The target was an HTH TetR-type domain-containing protein from Actinomycetes. Its binding site was a largely helical surface, with hydrophobic side chains interspersed among polar and charged ones.

Target sequence: MLSEDPTARLTVRAVASRAGVSTGSLRHFFPTQQQLLDTVVEGLQTIEMADDPMADPSKSPAARLEACLQVLLTSVGTGADARQNWIAMHEAYIASPTPDESGNTFLAMERLGISRVRRWLDTLRQEGIELPDDLEDHARFLLTVVNGLALERALPGARSRIPFEERSLRLAVAAVLGQRPARS

Starting minibinder, 70 residues: LRRRGGKPFTRAERRELFRIYVAIHDIFLEEFLNRFGFGEFRGLRRLYYEEIREHGEESRLFQHLVRLLE

The predicted pose of the binder on its target:
């Protein structure tokens, strides 16, 4: 007997099995796996967080985006929580004996993060900030910075690095929004 | 995008789509994100589950999906 898909992969087959429908019925609504992933991202992206910093009218566009990125970073925690989180990520996606098979869920998680940052940037663009039509590179860059800072929270000496997080986010946001430092 | 030329989904189709909708999010949110402890996504999972439990097929998230596909 082939091993059963443990629902660790977001695939047409896994979704159909969990839903108790045929794959034909599922493909009637979602012809491709990409459309499944897009649906997850869109659905979860419409869930509003309480106290979204992007909605704060008392702050500049840069400060609002910095605060949003800080929320993502703070949710990782510090110490044992941060370390535990990164051990799980390493086991699932780096040390995995079947990296190709485990990748679908990581890609969905990545797309959720990208979509959220793109939504924040799009809000700023709609308010008049000059930003390109395709925001994916900007969103990926900002998440790369957040992910690097999140890893650093899991490593020895994390307390000494916390003061640098705000500066790193500020530099990253300034780069994305086209804001120049006082000297070039 | 109108898959059905303006024809609403039948009650049976909507119910089937709802089962698919729940399955998609169960696989992503409850089985995986909870395992890896991303706190922000835990809050999203709670809000999603409360919306579905409170409203079922009348949830705003599901109704939005129905409109996109009709």

The binder's first helix supplied most of the starting interface, reaching from target Val21 and Phe29 to target Thr105 and Met109. Its second and third helices added contacts around target Thr46 and Ile47. Each step applied an edit to the best design so far. All structures and effects on binding were computed rather than measured.

## Step 1: H25N

Binder His25, in the first helix, lightly touched target Val40, Gly43 and Leu44. Under H25N, the predicted interface became neither stronger nor weaker. The smaller Asn25 brushed only target Leu44, while contacts appeared elsewhere, including binder Phe28 with target Thr105. The histidine ring probably contributed little, and the starting design was retained.

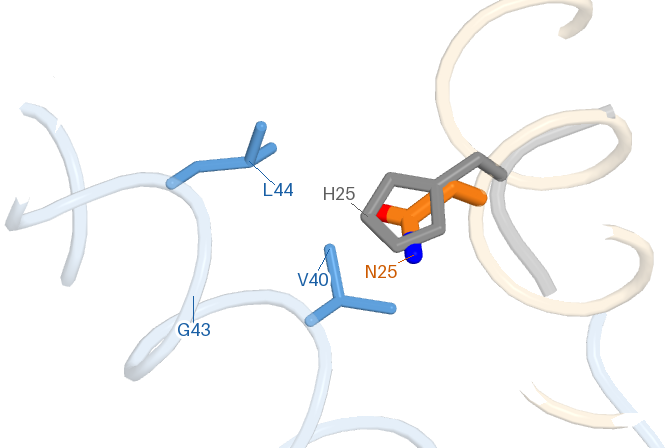
H25N beside target Val40, Gly43 and Leu44, with the old side chain gray, the new one orange and target residues blue. The close-ups each come from a single predicted structure, whose polar contacts are dashed; the description keeps to bonds found in a majority of the models.

## Step 2: A23D

Binder Ala23, also in the first helix, rested against target Arg18 and Ala19. The A23D variant was predicted to perform worse than the best design so far and was set aside. It could not be placed reliably on the target, so its contacts were unknown. Possibly the cost of stripping water from a carboxylate in this close approach outweighed any attraction to the arginine.

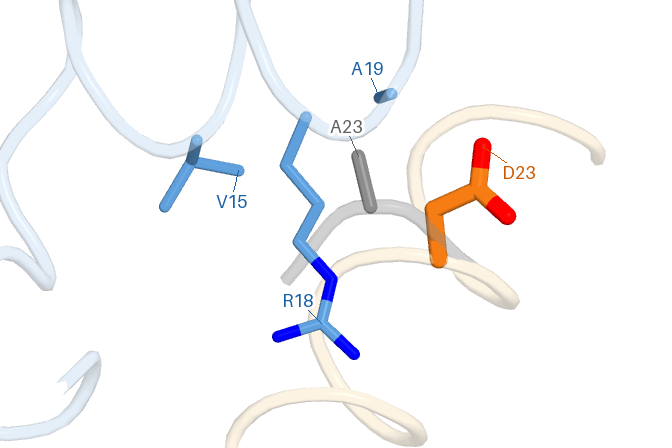
A23D with target Val15, Arg18 and Ala19.

## Step 3: L44F

The binder's Leu44, in the second helix, lay against target Ile47. Applied to this binder, L44F was predicted to be neutral for binding. The new ring reached both Ile47 and Leu44 of the target, but binder Leu47 lost its contact with target Ile47. The extra bulk seemed mainly to redistribute the packing, and leucine stayed.

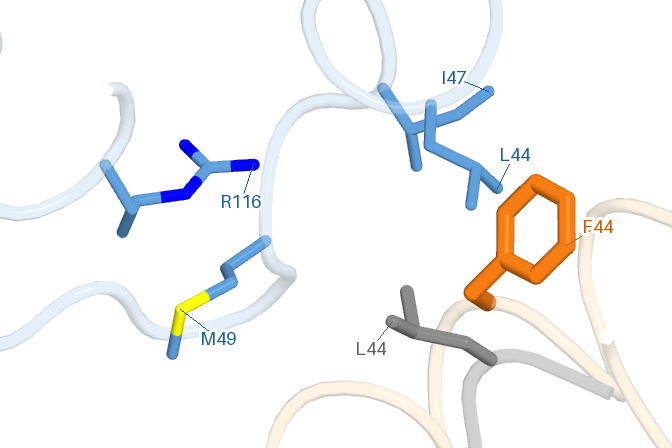
L44F among target Leu44, Ile47, Met49 and Arg116.

## Step 4: G39Y

Binder Gly39 began the second helix and had no consistent target contact. Under G39Y, the modelled interface remained about as strong as before. Tyr39 only grazed target Ser75, suggesting that the large ring found little surface against which to bury itself. The edit was not kept.

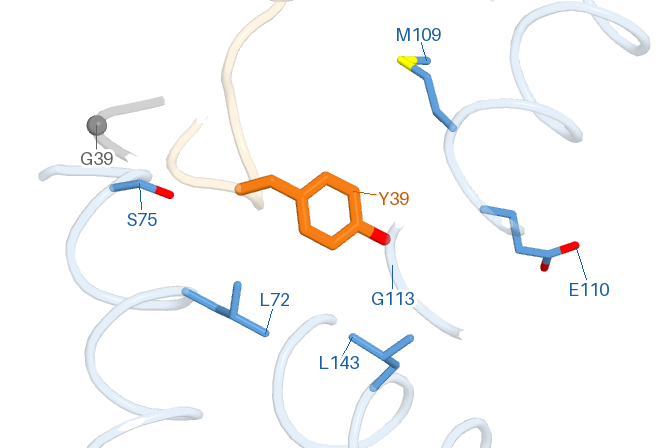
G39Y near target Leu72, Ser75 and Met109, with the old binder laid onto the new pose.

## Step 5: R19A

Binder Arg19, in the first helix, formed a hydrogen bond to the backbone of target Ala19. The R19A variant was predicted to perform on par with the best design so far. The new alanine made only faint contact with that residue, and binder Phe36 gained contact with target Tyr93. The lost bond was probably worth little, as is common when water can replace a partner. Arginine remained.

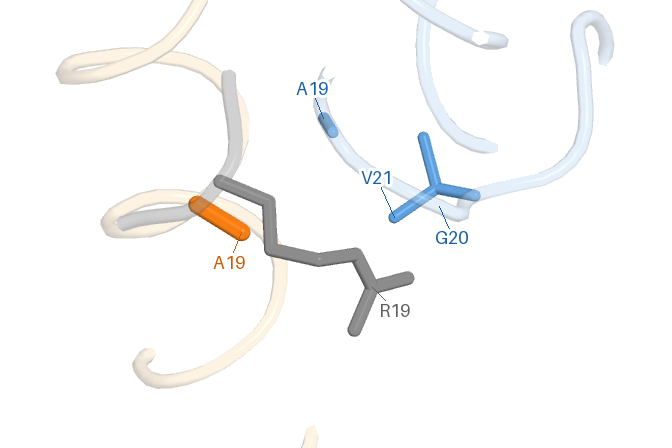
R19A beside target Ala19, Gly20 and Val21.

## Step 6: H25T

H25T replaced binder His25 and its light contacts with target Val40, Gly43 and Leu44. The edit was predicted to be neutral for binding and was not adopted. Thr25 stayed loosely in touch with target Val40 and Leu44. Together with the asparagine variant, this suggested that the position tolerated smaller polar side chains without profiting from them.

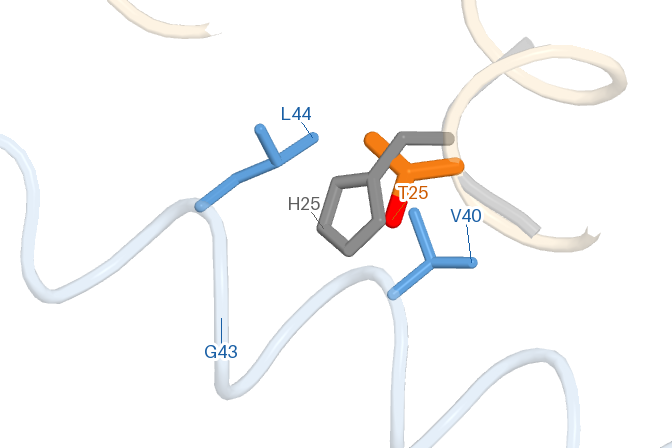
H25T with target Val40, Gly43 and Leu44.

## Step 7: A23L

A23L enlarged binder Ala23, whose methyl group met target Arg18 and Ala19. The predicted interface became weaker, so alanine stayed. Leu23 kept both partners, but binder Ile20 lost target Val21 and binder Ile27 lost target Ala14. The larger side chain may have propped the neighboring helical turns away from the target. Since both aspartate and leucine fared worse, limited room was the simplest shared explanation.

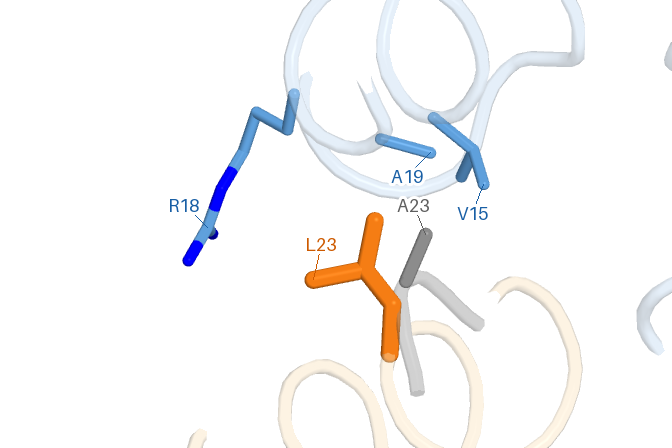
A23L beside target Val15, Arg18 and Ala19.

## Step 8: F32V

Binder Phe32, late in the first helix, leaned on target Thr105. The F32V variant was predicted to perform better than the starting design and became the best design so far. Val32 contacted target Met109, while binder Phe28 and Glu31 took up contact with target Thr105. Binder Phe36 also reached target Tyr93, although binder Ile24 lost target Val40. Removing the bulky ring probably let its neighbors settle against the target.

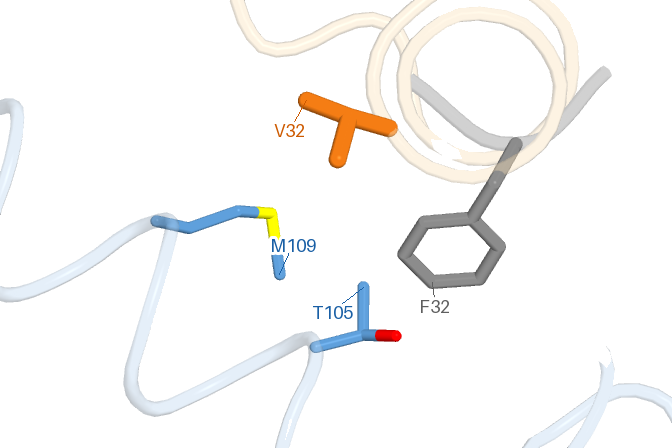
F32V with target Thr105 and Met109, with the old binder laid onto the new pose.

## Step 9: F28Q

Binder Phe28 projected from the first helix into a patch formed by target Val40, Leu44, Thr105, Ala108, Met109 and Leu112. F28Q was predicted to be strongly detrimental to binding and was rejected. Gln28 contacted only target Leu10 and Val40, and the binder shifted, separating its Ile24 from target Phe30. A new salt bridge between binder Glu31 and target Arg9 did not compensate. A polar amide was probably a poor substitute for a broad ring on this mostly nonpolar surface.

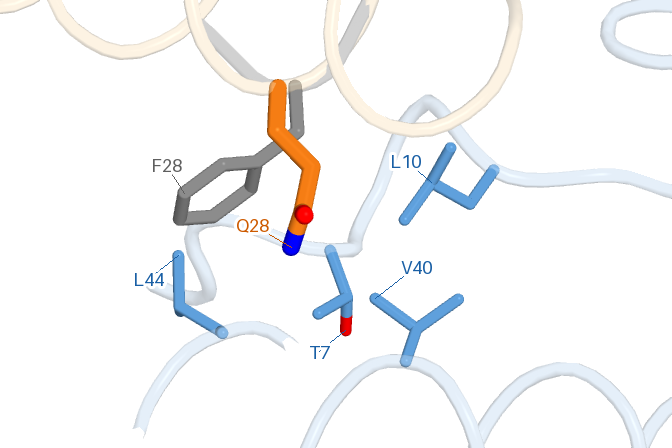
F28Q near target Leu10, Val40 and Leu44, with the old binder laid onto the new pose.

## Step 10: L29F

Binder Leu29, in the first helix, had touched target Leu44 at the start but had no persistent partner in the F32V design. Under L29F, the predicted interface became stronger, and the edit was carried forward with F32V. The new phenylalanine lay against target Leu44, and binder Arg60 gained a hydrogen bond to target Thr46. The ring's longer reach likely closed a hydrophobic gap.

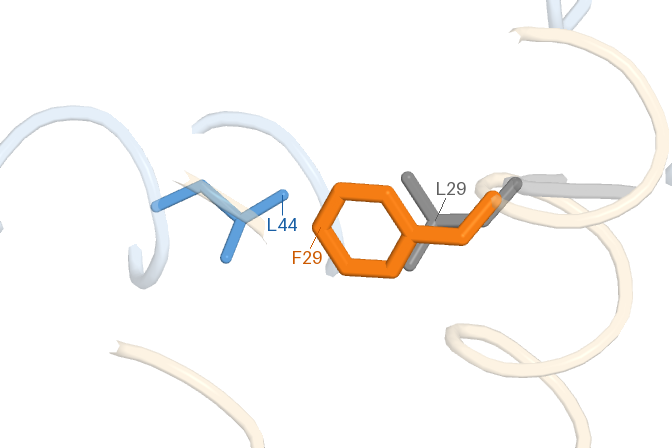
L29F beside target Leu44.

## Step 11: Y21F

Binder Tyr21, in the first helix, rested on target Thr39. The Y21F variant was predicted to perform on par with the best design so far, F32V+L29F. Phe21 touched the threonine only lightly, which suggested that neither the hydroxyl group nor the closer contact mattered much. The edit was not kept.

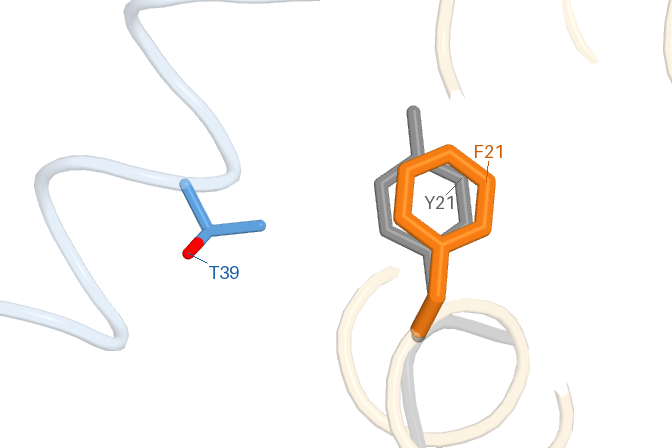
Y21F beside target Thr39.

## Step 12: R4N

Binder Arg4 lay in the N-terminal loop without a regular target partner. R4N was predicted to be neutral for binding and was left out. Asn4 likewise made no lasting contact, so the charge and length of this side chain probably had little bearing on the interface.

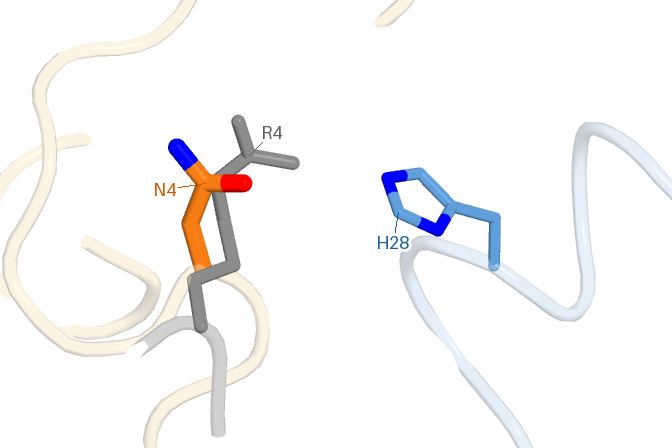
R4N shown with target His28.

## Step 13: E31H

Binder Glu31, in the first helix, contacted target Arg9 and Thr105 and formed a hydrogen bond to the threonine. Under E31H, the computed interface became neither stronger nor weaker. His31 preserved both contacts without the hydrogen bond, implying that the bond and the negative charge were dispensable in this design. Glutamate was retained.

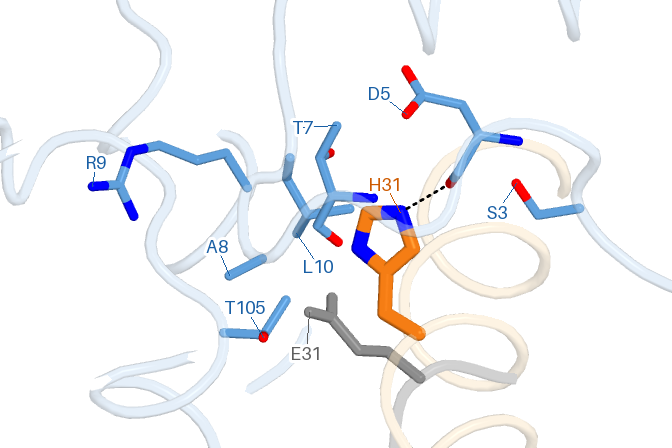
E31H among target Ala8, Arg9, Leu10 and Thr105.

## Step 14: L61I

Binder Leu61, in the third helix, by now lay against target Gly43 and Ile47. The L61I variant was predicted to match the best design so far and was not adopted. Isoleucine, which branches nearer the backbone, kept only the contact with target Gly43. Reaching target Ile47 from this position apparently added little.

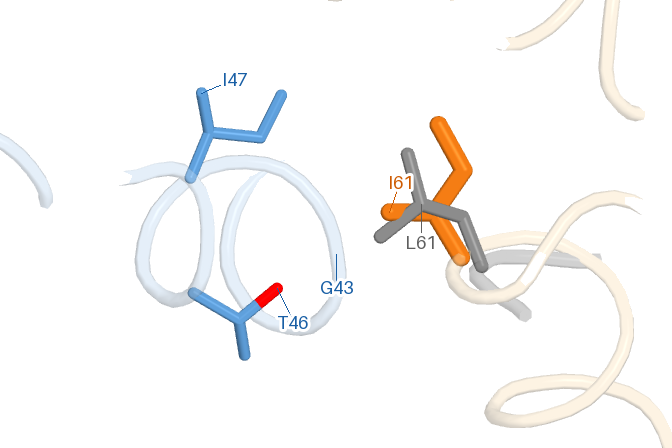
L61I with target Gly43, Thr46 and Ile47.

## Step 15: E31Q

E31Q removed the charge of binder Glu31, the partner of target Arg9 and Thr105, while preserving its shape. The edit was predicted to be neutral for binding. Gln31 only skimmed target Ala8, Arg9 and Thr105. Elsewhere, binder Arg35 gained contact with target Ala92, and binder Glu40 lost a backbone hydrogen bond to target Ser75. As with histidine, the charge seemed unnecessary, but nothing favored replacing glutamate.

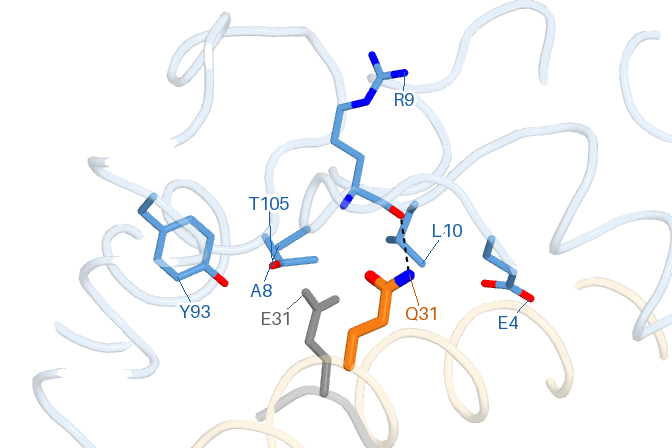
E31Q among target Ala8, Arg9, Tyr93 and Thr105.

## Step 16: E16D

Binder Glu16, early in the first helix, lay across target Val21 and Phe29. Under E16D, the predicted strength of the interface was about the same. The shorter Asp16 kept only target Phe29, which binder Glu13 now also touched. This small exchange of contacts may have balanced out, and glutamate stayed.

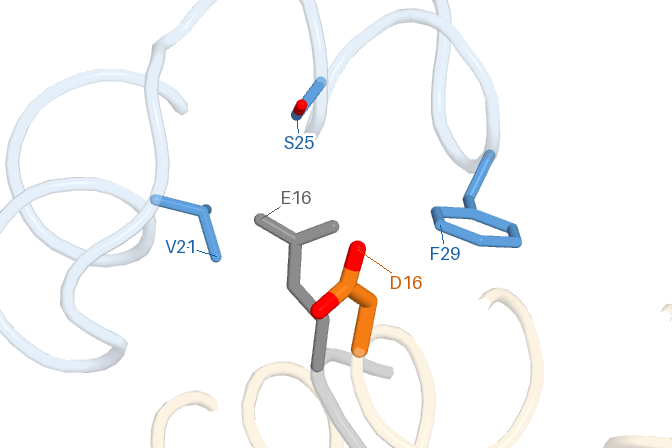
E16D with target Val21, Ser25 and Phe29.

## Step 17: Y21I

Y21I put a branched aliphatic side chain in place of binder Tyr21, which rested on target Thr39. The variant was predicted to perform better than the best design so far and was kept. Ile21 made only glancing contact with target Phe30 and Thr39, so its own contacts did not explain the gain. Binder His25 gained packing with target Val40, and binder Glu30 formed a hydrogen bond to the backbone of target Ser3, while binder Arg19, Phe36 and Glu40 lost interactions. Since phenylalanine had been neutral, removing the ring may have let the helix seat more favorably.

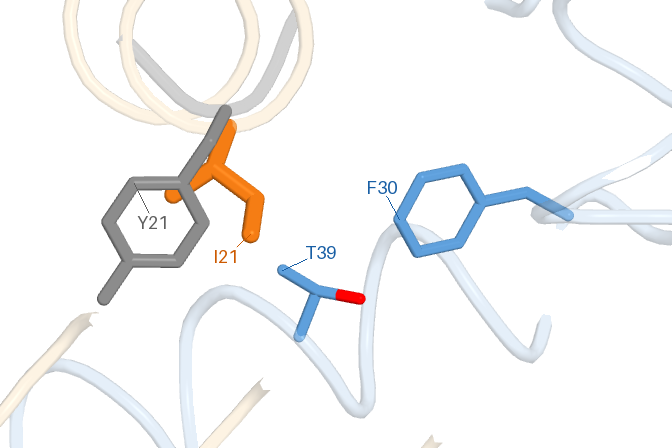
Y21I beside target Phe30 and Thr39.

## The resulting design

The best design overall was F32V+L29F+Y21I. It was predicted to bind far better than the starting design, and its interface was modelled with confidence.

Final sequence: LRRRGGKPFTRAERRELFRIIVAIHDIFFEEVLNRFGFGEFRGLRRLYYEEIREHGEESRLFQHLVRLLE

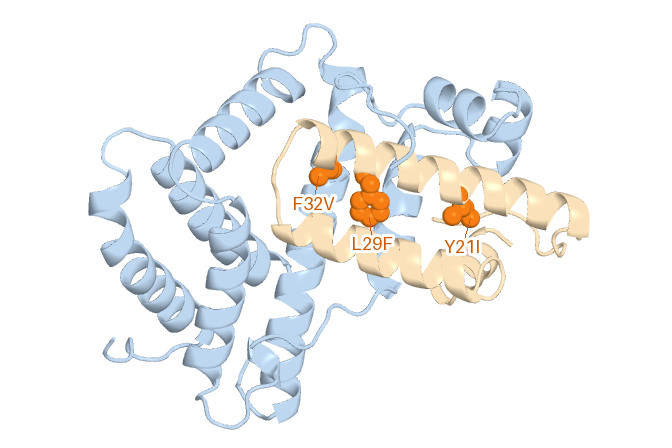
The whole final complex, with the target pale blue, the binder pale orange and side chains that differ from the start as orange spheres.

The predictions favored a binder with a long hydrophobic face on its first helix. Binder Phe28 was the clearest anchor, covering the patch around target Val40, Leu44, Met109 and Leu112. Binder Leu17, Ile20, Ile24 and Ile27 extended that face over target Leu10, Val15, Phe29 and Phe30, while binder Phe36 and Phe38 met the region around target Met89. These supporting positions were never edited, so their importance was inferred from contacts alone. The replacements tried at binder positions 4, 16, 19, 25, 31, 39, 44 and 61 made little predicted difference, even when they removed a hydrogen bond.

Around the anchor, the predictions favored nonpolar side chains sized to the available space: phenylalanine at binder position 29 to reach target Leu44, compact isoleucine at 21 and valine at 32, and a small alanine at 23. They argued against aromatic bulk at 21 and 32, against a larger or acidic residue at 23, and most strongly against trading the ring of Phe28 for a polar side chain.